Scientist: The target is human SH2 domain-containing protein 1B.

Target sequence: MDLPYYHGRLTKQDCETLLLKEGVDGNFLLRDSESIPGVLCLCVSFKNIVYTYRIFREKHGYYRIQTAEGSPKQVFPSLKELISKFEKPNQGMVVHLLKPIKRTSPSLRWRGLKLELETFVNSNSDYVDVLP

Starting binder: SEEARRRNREKMARSAALIREYLADVPLSPEIRRLGERAIAYAEADDAFTLLVLISGFIGEMRRAVRESGSPEQAAKLHDFLRRLLDIASAGDD

Predicted structure:
Amino acid sequence: MDLPYYHGRLTKQDCETLLLKEGVDGNFLLRDSESIPGVLCLCVSFKNIVYTYRIFREKHGYYRIQTAEGSPKQVFPSLKELISKFEKPNQGMVVHLLKPIKRTSPSLRWRGLKLELETFVNSNSDYVDVLP
Amino acid sequence: SEEARRRNREKMARSAALIREYLADVPLSPEIRRLGERAIAYAEADDAFTLLVLISGFIGEMRRAVRESGSPEQAAKLHDFLRRLLDIASAGDD
């Protein structure tokens, strides 16, 4: 799966960290279910809570998002079409999908870490000297 | 691009080994320990994005725990960890 907002085996806890970091509504991502193999979780932030919607893989490569019992099934030919539907307001989610949390380039991420670490290492703030 | 992916995988493997060494050598709360273990798992799964997001949080928690401990030994171990991680992050910049 090559969607930039698909995070694979990301845990529920780490998903919540990523989605709630900015403190805004409508940040979202996809991850694997921890408990049910082959099931996906569409996770979205709303009022500092992460809401999780299960997505089942259907025959012929279709996807079905879990709906309330008695409600019409919602089935999509691709995850992109599923996401596009729920980017529209008032489609049955607690908030419409606003910002995908995308996996960024590894090189940019390593560069960012390097800069952060240079602050800690060069400042000597964590360095312990033998002082009086 | 393939060279970049190889460098990335090497950095992640070195980071996982470094985090594992630190977890074995330093007393940490169960919560911080689990955070480090998840970071290792993401590194081993070739997931640089998630690893690096978690590393910033892990460093913050480690710095707080060391400061609260007042231990010069633990502070020296943290400084060595950060310096070695900087070396890893800087590898291949030549």

None of these binders has been made or assayed, so every structure and outcome is a prediction.

The first variant carries N8I, S56A, H79E and S90D. Binder N8 and S56 hydrogen-bond to target W110 and E116, H79 grazes target V121 and Y127, and S90 touches target K114. How does it fare?

Colleague: It ranks far lower, so the starting design remains the baseline. No reliable complex emerges, leaving no contacts to explain the drop.

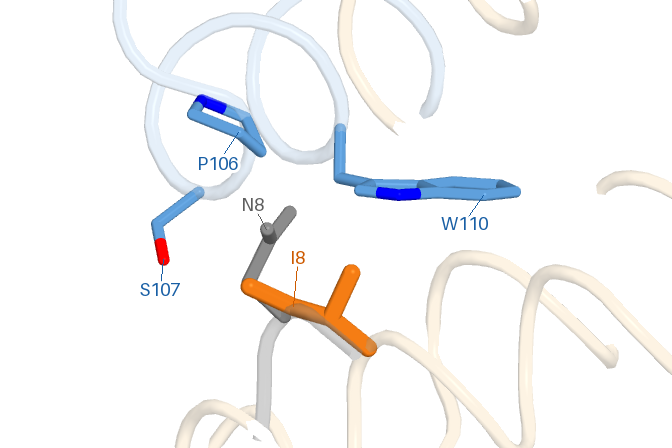
N8I near target P106, S107 and W110, with the old side chain gray, the new one orange and target residues blue. Throughout, dashed lines are the polar contacts of just the one model drawn; the text counts only contacts that most of the models share.

Scientist: What about Y42H, F49D, T50F and A89L? Y42 hydrogen-bonds to target T11 and D14, F49 lies against target H7, L18, R103 and R109, T50 makes little contact, and A89 meets target W110 and K114.

Colleague: Far lower, with no dependable placement of the binder. Losing aromatic rings from the interface may contribute, but no replacement is isolated.

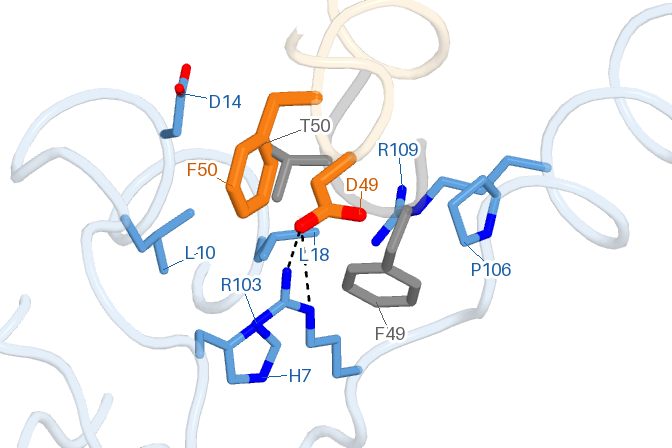
F49D and T50F near target H7, L18, R103 and R109.

Scientist: Next are F49Y and L54F in helix 3, where L54 touches target D14.

Colleague: This ranks higher and becomes the baseline. Y49 keeps the old ring's partners and adds target I101, while F54 spans target D14, T17 and L18. The larger side chains probably cover this surface better, though either could be responsible.

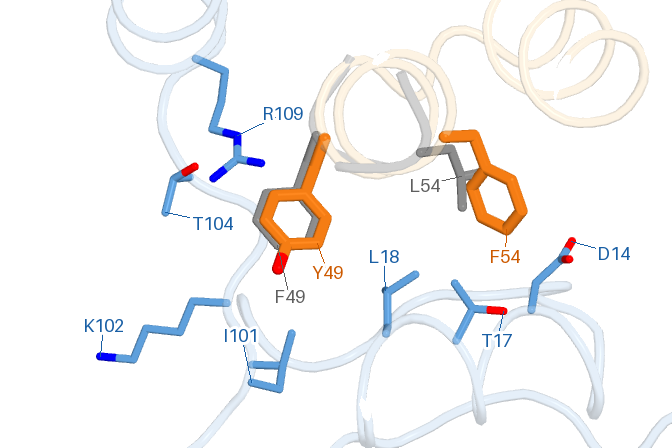
F49Y and L54F with target D14, T17, L18, I101 and R109.

Scientist: And N8Y with M12F in helix 1? N8 contacts target P106 and W110, and M12 just brushes that tryptophan.

Colleague: The pair ranks far lower and yields no trustworthy complex. Two bulky rings might crowd target W110, but that is a guess.

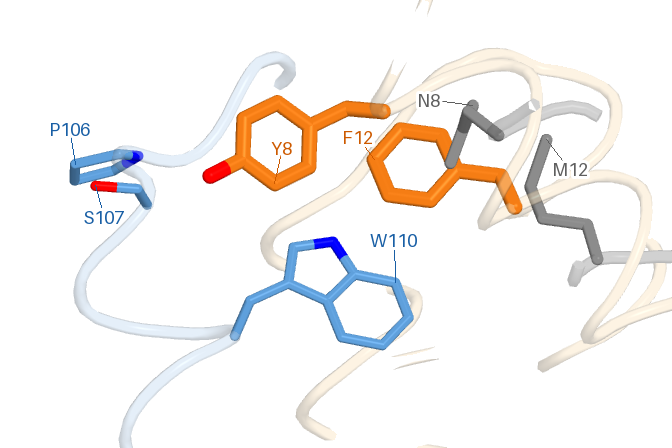
N8Y and M12F beside target P106, S107 and W110.

Scientist: What does T50H do alone? The threonine only skims target L10 and L18.

Colleague: It lifts the design far higher and is carried forward. H50 hydrogen-bonds to target H7 and also meets target L10 and R103. Histidine seems to fill underused space while supplying a polar partner.

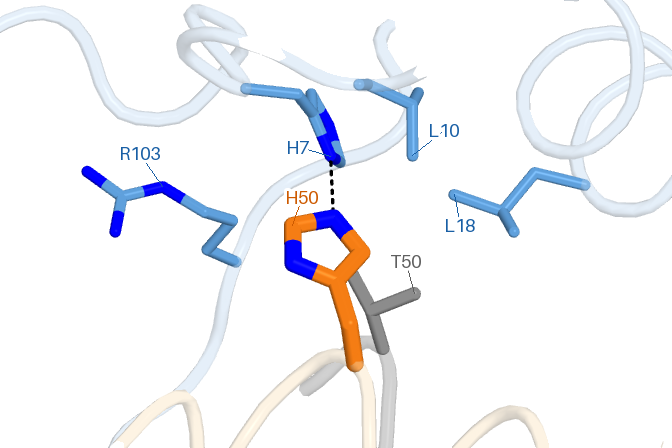
T50H among target H7, L10, L18 and R103.

Scientist: Now F54N and H79M. F54 covers target D14, T17 and L18, and H79, in helix 4, touches target V121.

Colleague: That variant falls far lower. M79 adds target N124, but N54 has no lasting contact, so losing the ring's packing is the likelier cause.

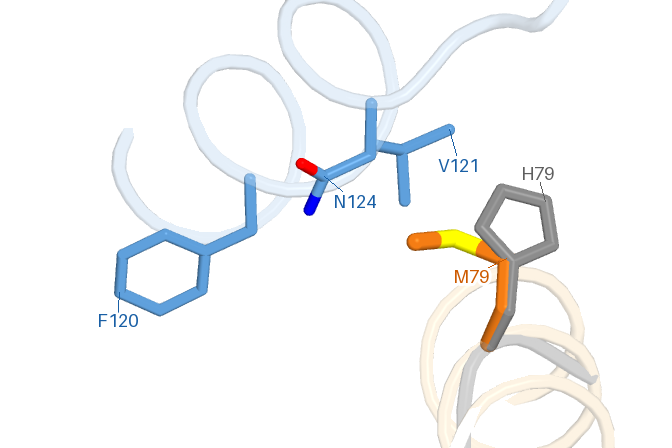
H79M near target F120, V121 and N124, with the old binder laid onto the new pose.

Scientist: How about N8Q, P27A, G57I and A89V? N8 hydrogen-bonds to target W110, A89 meets target W110 and K114, and P27 and G57 have no stable partners.

Colleague: Slightly higher, and all four enter the baseline. Q8 keeps the hydrogen bond and rests against target W110, I57 reaches target K21, and V89 adds target L113. A27 stays uninvolved. Extra packing plausibly explains the small gain.

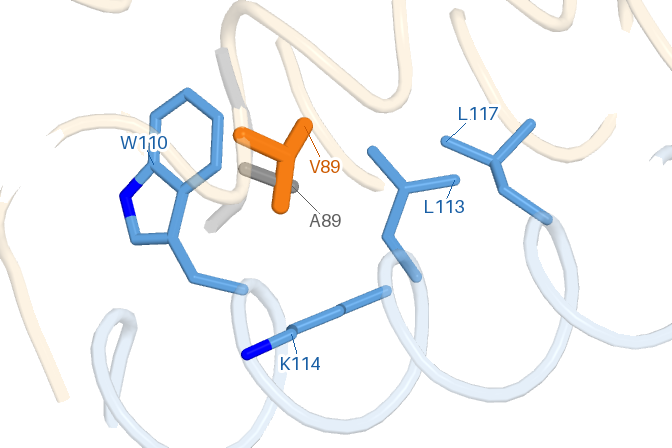
A89V with target W110, L113, K114 and L117.

Scientist: Then A39V, Y49E, H50Q and S71D. Y49 lies against target H7, R103, T104 and R109 and hydrogen-bonds to the target K102 backbone. H50 engages target H7, while A39 and S71 lack steady contacts.

Colleague: It ranks far lower. E49 forms a salt bridge with target R103, and Q50 still hydrogen-bonds to target H7, but the rings' packing is gone. Polar contacts alone may not compensate.

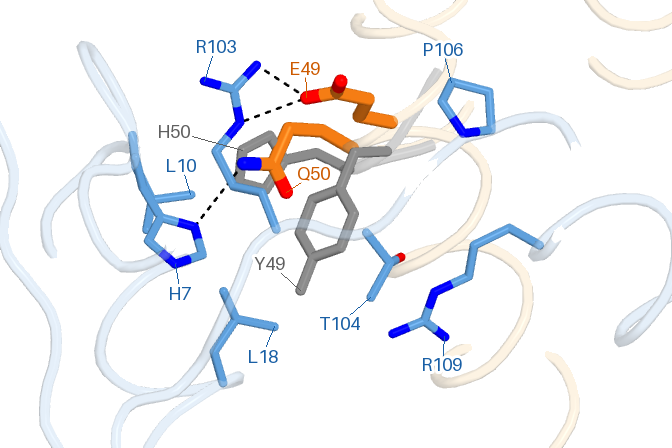
Y49E and H50Q near target H7, R103, P106 and R109.

Scientist: What of R38H, D47Q, L52I and R83I? R38 and D47 form salt bridges with target D14 and R103. L52 touches target R109 and W110, and R83 touches target V121.

Colleague: The ranking is lower. I52 gains neighbours and I83 keeps its partner, but both salt bridges give way to hydrogen bonds, to target D14 and the target R9 backbone. Poorer charge pairing is a plausible cost.

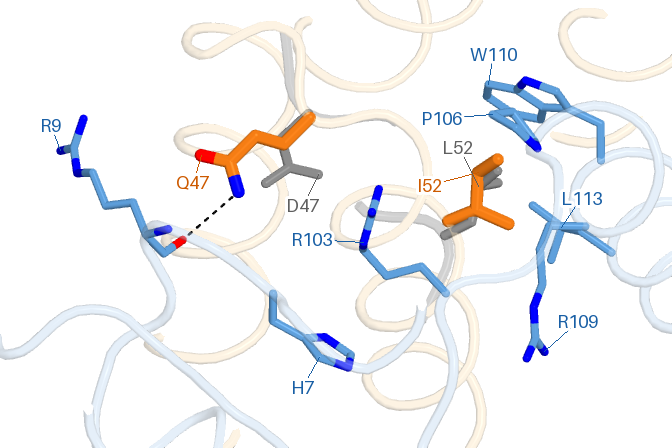
L52I and D47Q with target R9, R103, R109, W110 and L113.

Scientist: Suppose Y49D and H50F replace the two rings beside target H7.

Colleague: That ranks only slightly lower. D49 forms salt bridges with target R103 and R109, and F50 nestles against target H7, L10, L18 and R103. An acid at 49 can thus be largely tolerated, perhaps helped here by the ring at 50.

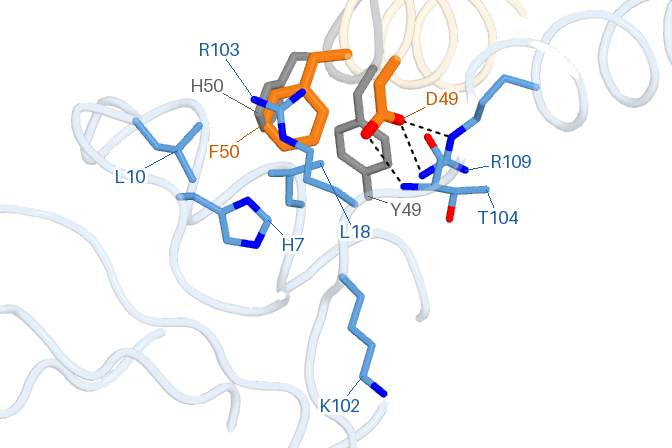
Y49D and H50F among target H7, L10, L18, R103 and R109.

Scientist: And S15F with F54R? S15 hardly reaches target W110, while F54 sits over target D14, T17 and L18.

Colleague: They come out far lower. F15 meets target W110 and L113, but binder Q8 and K11 lose that tryptophan. R54 pairs with target D14 yet gives up target T17 and L18. Either loss could outweigh the new salt bridge.

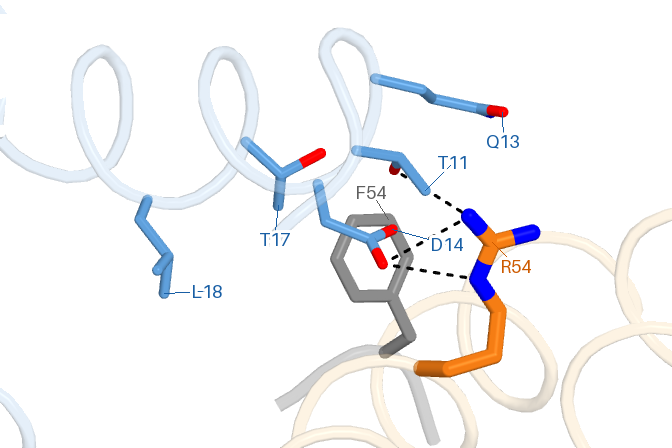
F54R near target T11, D14, T17 and L18.

Scientist: What if Y49F alone removes the hydroxyl? The tyrosine hydrogen-bonds to the target K102 backbone.

Colleague: The design ranks lower. F49 packs against the same residues but lacks that bond, which suggests the hydroxyl itself contributes.

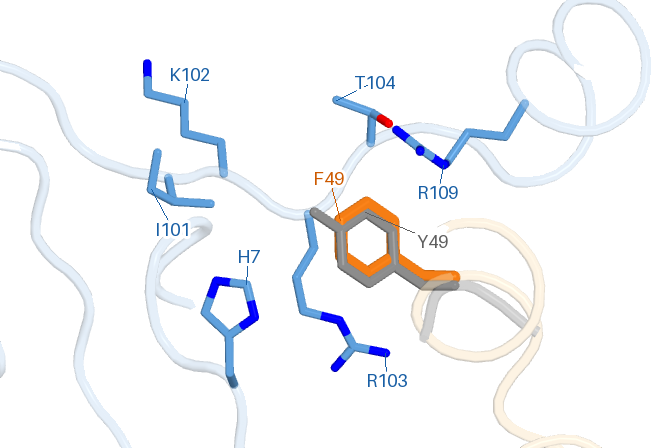
Y49F with target H7, K102, R103, T104 and R109.

Scientist: Consider H50Q, L52I, I57D and L86W. H50 touches target H7, L52 target R109 and W110, I57 target K21, and L86 target K114, L117, E118 and V121.

Colleague: Together they rank far lower, despite a salt bridge from D57 to target K21. Q50 retains only its hydrogen bond, and W86 loses target K114. A poorer fit is likely, though the blame cannot be divided.

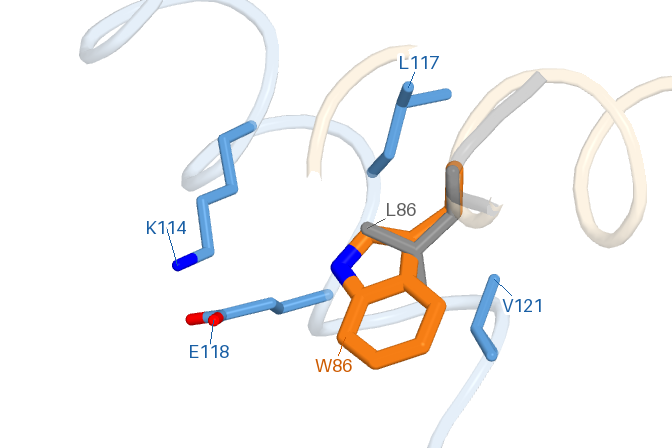
L86W beside target K114, L117, E118 and V121.

Scientist: How do Y42R and V53Y fare? Y42, in helix 2, leans on and hydrogen-bonds to target D14, and V53 touches target L18 and R109.

Colleague: Far lower. R42 forms a salt bridge with target D14 as binder R34 loses its own, and Y53 adds hydrogen bonds to target K102 and T104. These contacts do not readily explain so large a drop.

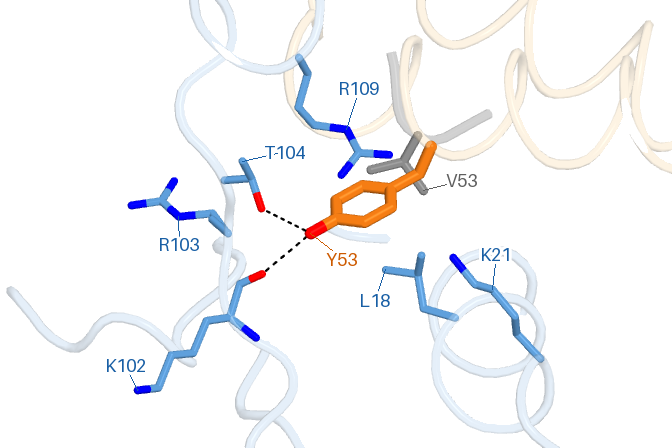
V53Y near target L18, K102, T104 and R109.

Scientist: What about V89E by itself? The valine sits among target W110, L113 and K114.

Colleague: That single replacement sends it far lower. E89 still meets target W110 and L113 but forms no salt bridge with target K114. Placing a charge against this nonpolar patch is probably costly.

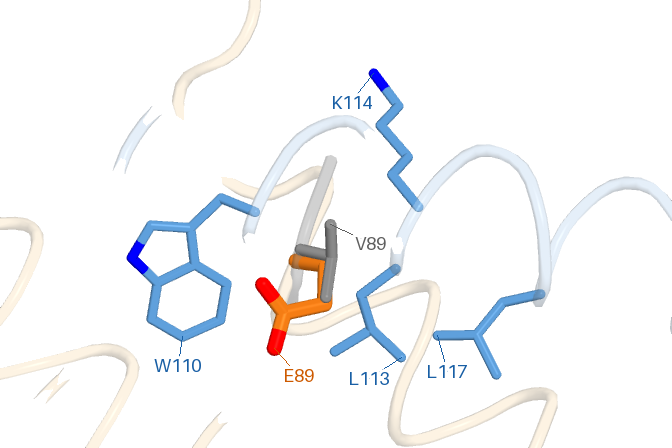
V89E with target W110, L113, K114 and L117.

Scientist: And Y49W, I59V, L86R and V89Y? Y49 bonds to the target K102 backbone, I59 touches target F120, and L86 and V89 line the target helix from W110 to V121.

Colleague: This variant ranks lower. W49 bonds to target T104 instead, V59 keeps its partner, and R86 pairs with target E118. Y89 touches only target L113, and helix 1 loses contacts with target W110, so uncovering that tryptophan may matter.

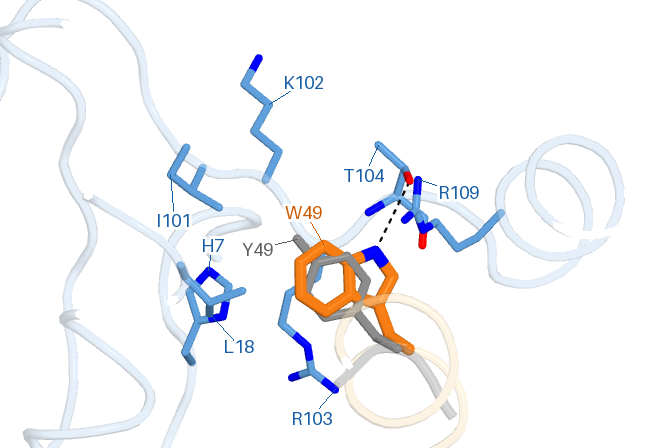
Y49W among target H7, K102, R103, T104 and R109.

Scientist: Which design is best overall?

Colleague: The one carrying N8Q, P27A, F49Y, T50H, L54F, G57I and A89V. It ranks far higher than the start, with a confidently predicted interface.

Final binder: SEEARRRQREKMARSAALIREYLADVALSPEIRRLGERAIAYAEADDAYHLLVFISIFIGEMRRAVRESGSPEQAAKLHDFLRRLLDIVSAGDD

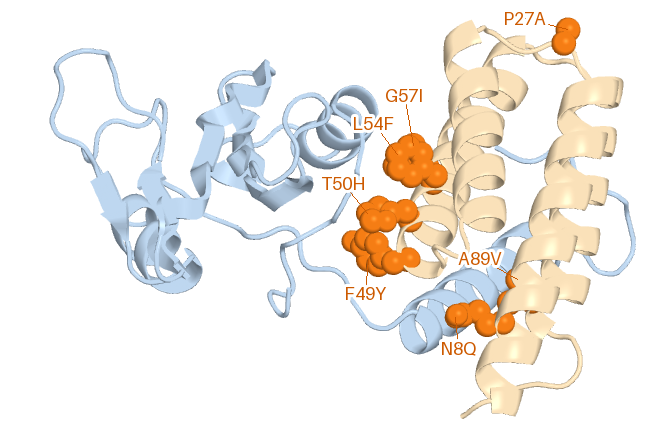
The whole final complex, with the target pale blue, the binder pale orange and side chains that differ from the start as orange spheres.

Scientist: So what does this target want from a binder?

Colleague: The predictions favor rings on binder helix 3. Single replacements support histidine at 50, against target H7, and tyrosine at 49, reaching the target K102 backbone. Both combine packing with a hydrogen bond. Phenylalanine at 54, over target T17 and L18, is supported only by combined replacements.

They also favor modest nonpolar side chains at binder 52, 55, 59, 82, 85, 86 and 89, along target W110, L113, L117, F120 and V121, with binder Q8, K11 and M12 helping cover the tryptophan. Binder R34 and R38 complement target D14, and binder D47 complements target R103.

The predictions disfavor glutamate at 89 and, less directly, polar replacements at 54 and bulky rings around target W110. A new salt bridge does not appear to make up for lost packing.